# Fitting a nanobody to a Pseudomonas DUF7693 protein

Target, a DUF7693 domain-containing protein from Pseudomonas: MSEQMPLSAREVYQVLKDVAQGVRQLVVLSVCKTDLLTIRAEIDGWQLTLRNEEGSPLCCEYCMAPDGREGSLQHWHRCGTDPAAFLSGWEHSQLERALKNL

Starting nanobody: QVQLVESGGGLVQAGGSLRLSCAASGFTISSYNMAWFRRAPGKEREFVAAILSRSGRTYYADSVKGRFTISRDHAKNTVSLQMNSLRPEDTAVYYCAANRKNIIPPPNENSFDYWGQGTRVTVSA

This is the structural model for those sequences.
């Protein structure tokens, strides 16, 4: 079954960028405290797992697009870099600040 | 000056339906996330439903999924809550709430800036 291509890091980056720019809204579904700060979120039907660890940049560990395509940090590392790495410093700051105040 | 005014509350038998309405003035609801909360006697205010300003996506508390529907009417500048299959545990004062957040935390009353006065719903057994 190869008719469904894996979700690319750049596709997820665009969704995160839209949130940072105020174009899309992000809803926090849950916050897991067992590994510092793992956040499950939804953006217009995109489901994401974000990690906001102290001393590290925000990263996107997992995403499922509304069409069911999935991506994970393990997969994206083999193909390049994680989605959040494409964000500008300002875009990172906007997201990190809001997510740290949960 | 932002104002939210709820209406449509009343007494209804279990299994019945009610439609609550929230009229907004002082702002256009298309710019705000809108929500319903409720407070049962002796309990804290709890989240019921929300509708996001941009996408119009809806979110519901597990206890009301499939029974309640949040909607908005931009022409009337109102948000509504259709409540079907009502149960005695739905008895509460229902409040309309609004915020402008782009990143919305897990819903609790501290997440919303503007509140209505509430409308009372009583569901008899």
């Amino acid at each position: 079954m190869s008719e469904q291509m894996p979700l690319s890091a750049r596709e997820v980056y665009q969704v995160l960028k839209d949130v940072a720019q105020g174009v899309r809204q992000l809803v926090v579904l849950s916050v897991c405290k067992t590994d510092l700060l793992t956040i499950r979120a939804e953006i217009d039907g995109w489901q994401l797992t974000l990690r906001n660890e102290e001393g590290s940049p925000l990263c996107c560990e997992y995403c499922m697009a509304p069409d069911g395509r999935e991506g994970s940090l393990q997969h994206w590392h083999r193909c390049g870099t994680d989605p959040a790495a494409f964000l500008s410093g300002w875009e990172h700051s906007q997201l990190e600040r809001a997510l740290k105040n949960l | 000056q932002v104002q939210l005014v709820e209406s449509g509350g009343g007494l209804v038998q279990a299994g019945g339906s009610l439609r609550l309405s929230c009229a907004a003035s002082g702002f256009t609801i298309s710019s705000y996330n809108m929500a319903w909360f409720r407070r049962a006697p002796g309990k804290e205010r709890e989240f019921v439903a929300a509708i996001l300003s941009r996408s119009g996506r809806t979110y519901y508390a597990d206890s009301v999924k499939g029974r309640f529907t949040i909607s908005r009417d931009h022409a009337k500048n109102t948000v509504s809550l259709q409540m079907n299959s009502l149960r005695p545990e739905d008895t509460a004062v229902y409040y309309c709430a609004a915020n402008r957040k782009n990143i919305i935390p897990p819903p609790n009353e501290n997440s919303f800036d503007y509140w209505g006065q509430g409308t009372r719903v009583t569901v008899s057994a």

The site centred on target Gln25 and the strand following it, flanked by a hydrophobic patch (Val19, Leu26, Leu95, Ala98) and the acidic Glu42 and Asp44. The nanobody's CDR3 paired with the strand and set Ile103 against the patch, CDR2 reached the acids, and all three CDRs hydrogen-bonded to Gln25. Numbering is sequential along each chain.

All structures and outcomes came from a predictive model, and no binding was measured. Each step was judged against the parent sequence, the best design up to that point. Swaps always refer to the nanobody.

## 1. Y59K

Tyr59 in CDR2 lay against target Val27 and Glu42, hydrogen-bonding to the latter. Lysine was predicted to diminish binding sharply, and no reliable complex emerged. A complementary charge apparently could not replace the phenol ring.

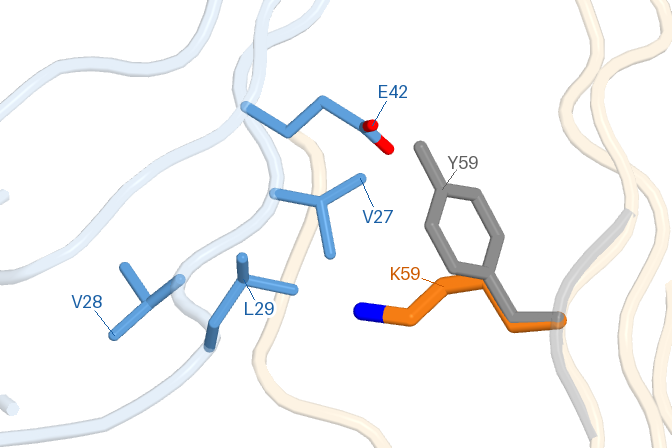
Y59K overlaid on the parent pose, with the old side chain gray, the new one orange and target Val27, Val28, Leu29 and Glu42 blue. The close-ups each come from a single predicted structure, whose polar contacts are dashed; the description keeps to bonds found in a majority of the models.

## 2. S53R and I104E

Ser53 in CDR2 hydrogen-bonded to target Gln25. Ile104 in CDR3 touched target Gln25 and Val27 while pairing its backbone with Leu26 and Val28. The double swap badly underperformed in silico and could not be placed confidently. Crowding at 53 or a charge against the hydrophobic strand could have been responsible.

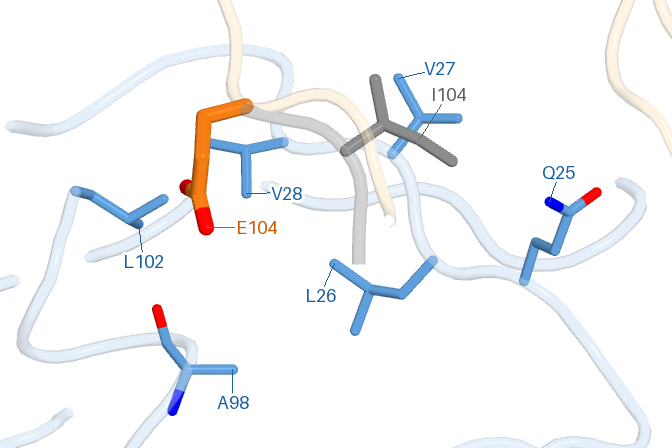
I104E overlaid on the parent pose beside target Gln25 through Val28.

## 3. P105Y

Pro105 in CDR3 only grazed target Val28 and Leu102. Tyrosine greatly diminished predicted binding. The pose became uncertain, leaving no dependable contacts to explain the loss.

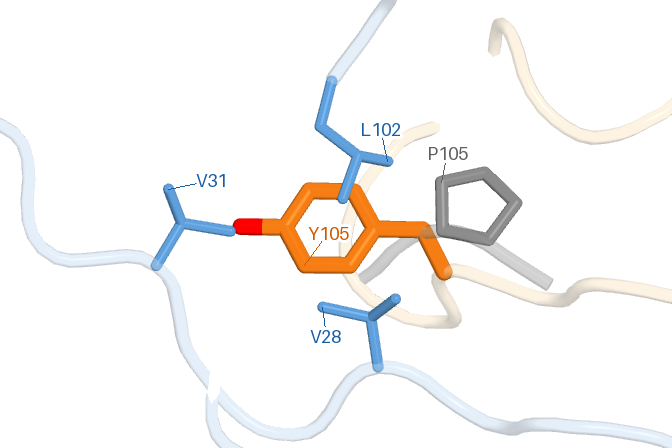
P105Y with target Val28, Val31 and Leu102.

## 4. R57S and N99A

Arg57 in CDR2 formed a salt bridge with target Glu42 and leaned on Asp44, whereas Asn99 in CDR3 had no lasting contact. This pair underperformed heavily in silico, without a settled pose. Losing the charge pairing may have mattered, as may an effect of Ala99 on loop shape.

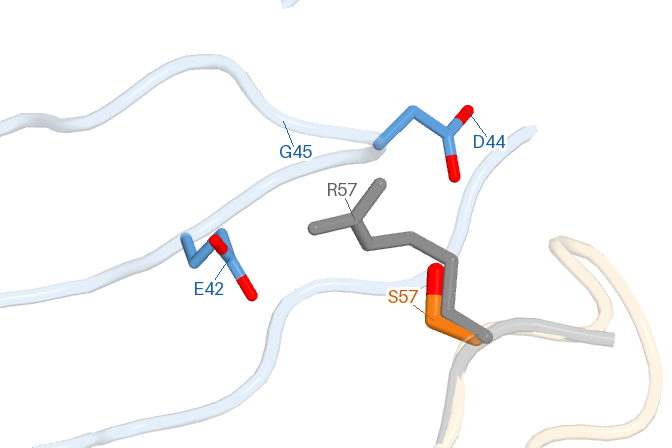
R57S superimposed on the parent pose near target Glu42 and Asp44.

## 5. Y59L

Leucine removed the ring and hydroxyl that Tyr59 presented to target Val27 and Glu42. Modelled binding diminished steeply. The nanobody shifted, Leu59 found no stable partner, and nanobody Leu52, Arg57 and Ile104 lost packing against target Val27, Asp44 and Gln25, respectively. Tyrosine seemed to help orient the whole interface.

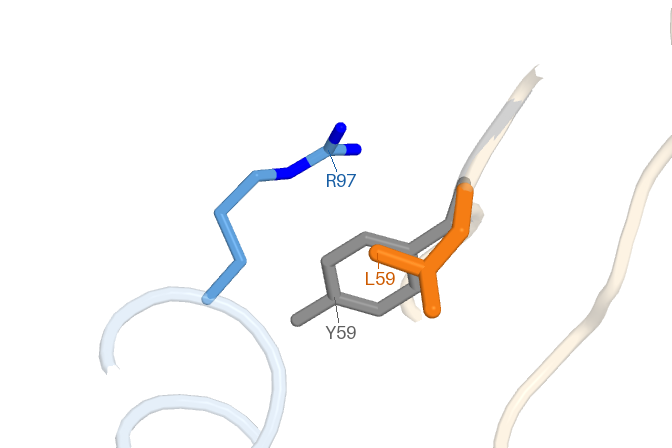
Y59L near target Arg97, with the old nanobody laid onto the new pose.

## 6. Y59N

Asparagine offered a shorter polar group in place of the tyrosine that bonded to target Glu42. It underperformed by a wide margin in silico and gave no trustworthy pose. The amide probably lacked both the reach and the packing surface.

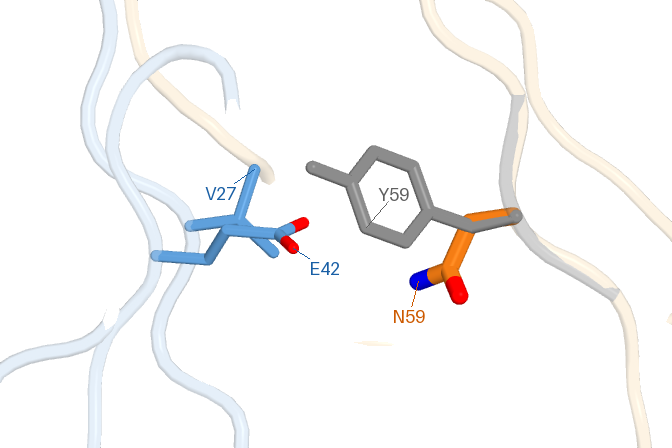
Y59N overlaid on the parent pose beside target Val27 and Glu42.

## 7. L52R

Leu52 in CDR2 rested on target Gln25 and Val27. Arginine was predicted to diminish binding severely, and the placement became unreliable. A long, charged chain likely suited this close packing poorly. The starting design remained the parent sequence.

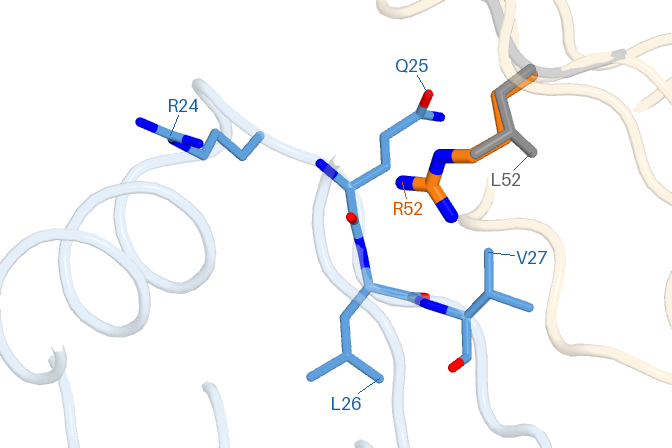
L52R superimposed on the parent pose near target Arg24 through Val27.

## 8. P105N

Asparagine replaced the proline that skimmed target Val28 and Leu102. The variant outperformed in silico and became the parent sequence. Asn105 packed against target Val28, while nanobody Pro106 moved from that valine to target Val27, which nanobody Ile104 released. Removing the proline ring may have let the loop resettle, although step 3 showed that removal alone was insufficient.

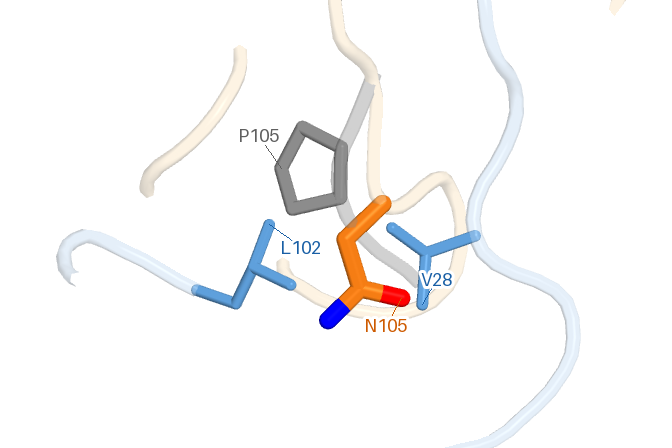
P105N with target Val28 and Leu102.

## 9. N33Q

Asn33 in CDR1 hydrogen-bonded to target Gln25. Lengthening it by one methylene strongly diminished predicted binding and left the pose in doubt. Since the amide was retained, its exact position probably mattered.

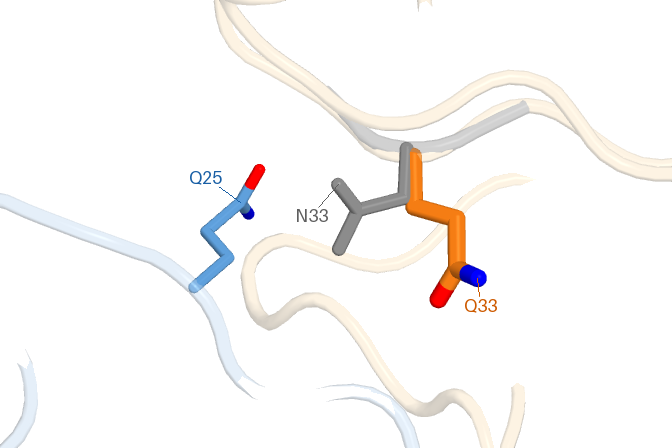
N33Q overlaid on the parent pose beside target Gln25.

## 10. N105V

Asn105 lay against target Val28. Valine fell far below the parent sequence in silico, with no convincing complex. Branching close to the backbone may have disfavored the loop's shape.

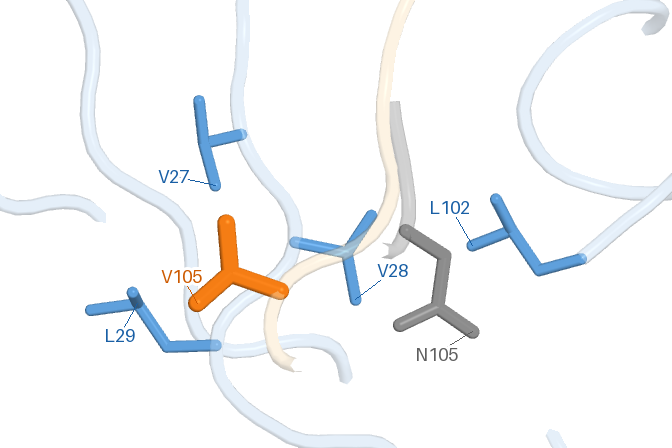
N105V superimposed on the parent pose near target Val27, Val28 and Leu29.

## 11. R54G and Y59H

Arg54 in CDR2 hydrogen-bonded to the backbone of target Val23 and held Gln25 through packing and a main-chain hydrogen bond. Nanobody Tyr59 by now touched target Leu29 as well as Val27 and Glu42. Together the swaps were predicted to diminish binding greatly. Gly54 made no persistent contact, and His59 kept only target Val27. Either loss could have accounted for the drop.

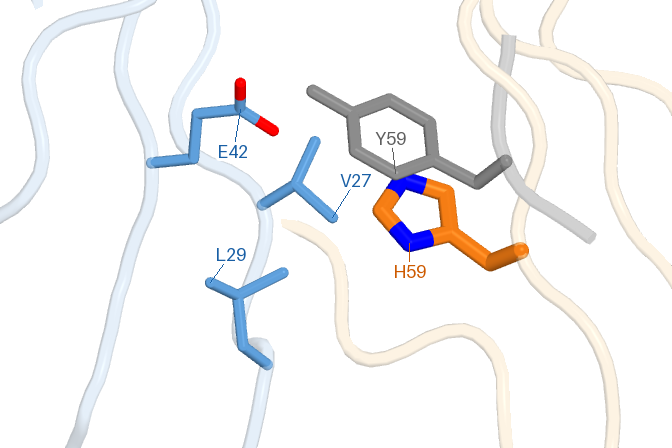
Y59H with target Val27, Leu29 and Glu42.

## 12. R54I

Arg54, which spanned target Val23 and Gln25, was next changed alone. Isoleucine was predicted to boost binding and joined Asn105 in the parent sequence. The bond to target Val23 disappeared, but Ile54 preserved the packing and main-chain bond with target Gln25, against which nanobody Leu52 settled again. Enclosing that glutamine apparently counted for more than arginine's reach.

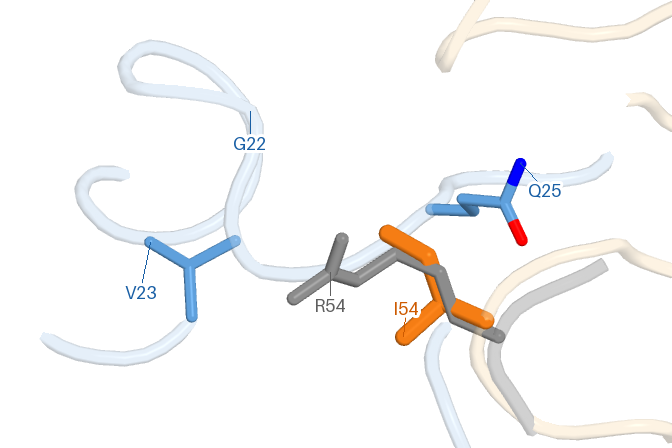
R54I with target Gly22, Val23 and Gln25.

## 13. N102V

Asn102 in CDR3 hydrogen-bonded to the backbone of target Val19, touched Gln25 and paired its main chain with Leu26. Valine markedly underperformed in silico, and no secure pose was found. Loss of the side-chain hydrogen bond may have unsettled this version of the loop.

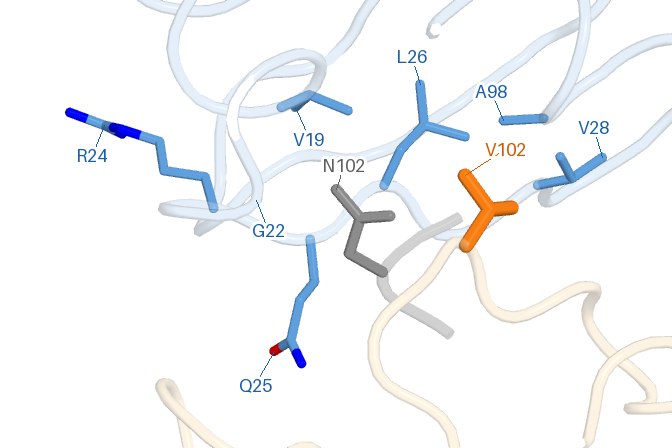
N102V with target Val19, Gly22, Gln25 and Leu26.

## 14. N33D and R57S

These swaps altered Asn33, a partner of target Gln25, and Arg57, which met target Glu42 and Asp44. Computed binding diminished sharply, and the complex was poorly defined. Both made the nanobody more negative near a partly acidic site, a plausible cost, but their effects could not be separated.

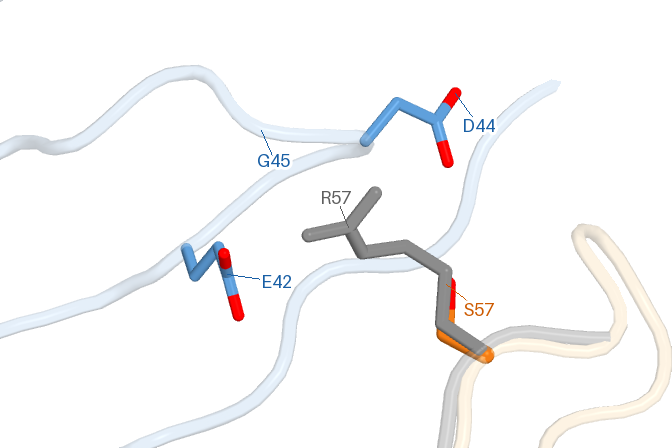
R57S overlaid on the parent pose beside target Glu42, Asp44 and Gly45.

## 15. L52A and R57L

Leu52 covered target Gln25 and Val27, and Arg57 engaged the target's acidic pair. The variant underperformed in silico, though less drastically than the previous one. Ala52 merely brushed target Gln25, and Leu57 still touched target Asp44 but formed no salt bridge. A new hydrogen bond from nanobody Asn102 to the backbone of target Arg24 seemingly could not offset these losses.

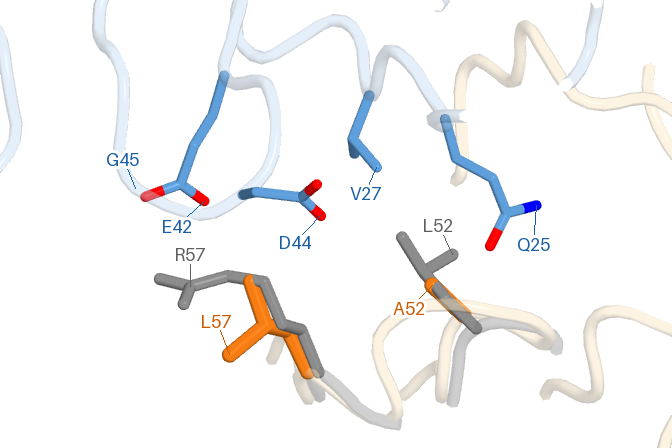
R57L and L52A with target Gln25, Val27, Glu42 and Asp44.

## 16. N33Y and R57H

Rings replaced Asn33, bonded to target Gln25, and Arg57, bridged to target Glu42. They were predicted to diminish binding substantially, and the pose was unreliable. Excess bulk at 33 and reduced charge at 57 were both possible causes.

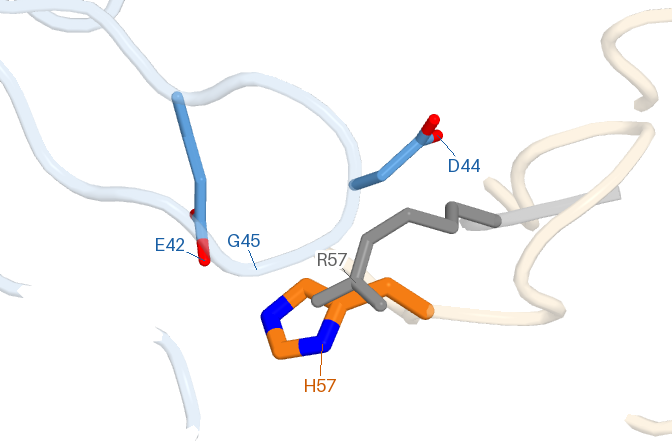
R57H with target Glu42, Asp44 and Gly45.

## 17. N105Y

Tyrosine replaced the asparagine resting on target Val28. Predicted binding was essentially unchanged, so the parent sequence kept Asn105. Tyr105 reached target Val31 as well as Val28, without evident benefit. This variant differed from that of step 3 only by Ile54, suggesting that tolerance for the ring depended on CDR2.

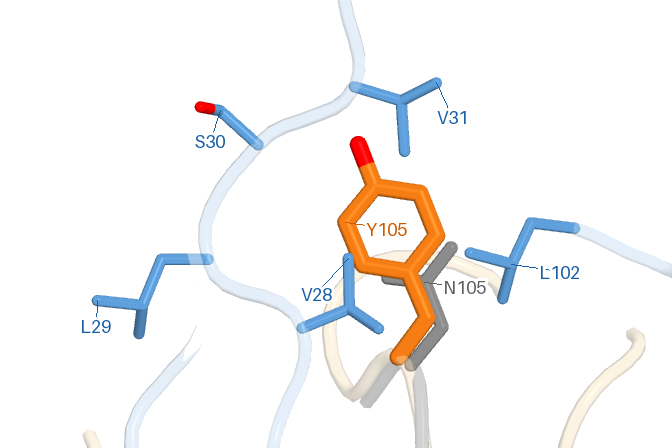
N105Y with target Val28 through Val31 and Leu102.

## 18. N102V and N105Y

Asn102, bonded to target Val19 and Leu26, was swapped together with Asn105, which lay on target Val28. The combination outperformed the parent sequence in silico and was kept. Val102 packed against target Val19 and Gly22 while retaining the backbone pairing with Leu26, and Tyr105 covered target Val28 and Val31. Neither swap had helped alone. Perhaps the tyrosine steadied the loop enough for valine's nonpolar packing to replace a hydrogen bond.

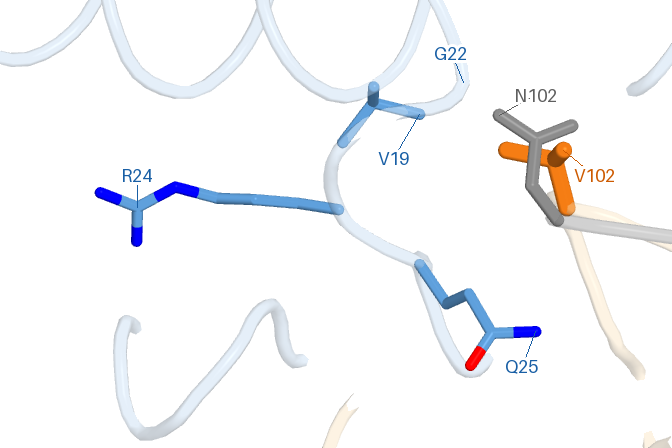
N102V with target Val19, Gly22, Arg24 and Gln25.

## The resulting design

The best design carried R54I, N102V and P105Y, and far outperformed the starting nanobody in silico.

Final sequence: QVQLVESGGGLVQAGGSLRLSCAASGFTISSYNMAWFRRAPGKEREFVAAILSISGRTYYADSVKGRFTISRDHAKNTVSLQMNSLRPEDTAVYYCAANRKVIIYPPNENSFDYWGQGTRVTVSA

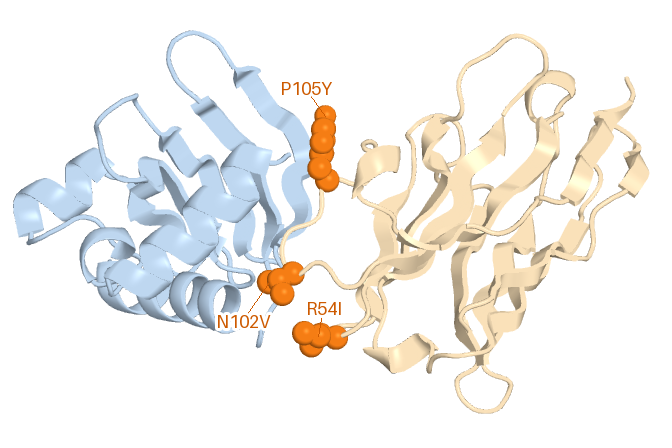
The final complex, with the target pale blue, the nanobody pale orange and side chains that differ from the start as orange spheres.

The predictions favored a CDR3 whose backbone, at 102 and 104, paired with target Leu26 and Val28, with hydrophobic Ile103 on the adjoining patch. Valine at 102 was favored only alongside Tyr105, while asparagine served at 105 when Asn102 remained.

They also favored surrounding target Gln25 with small polar side chains at nanobody positions 33 and 53 and aliphatic ones at 52 and 54. Position 59 called for tyrosine, its ring against target Val27 and Leu29 and its hydroxyl suited to Glu42. Nanobody Arg57 seemed worth keeping, although it was never swapped alone and finally just packed against target Asp44, without its salt bridge.

The clearest changes to avoid, by these predictions, were replacing nanobody Tyr59, lengthening Asn33, putting arginine at 52, and introducing valine alone at 102 or 105.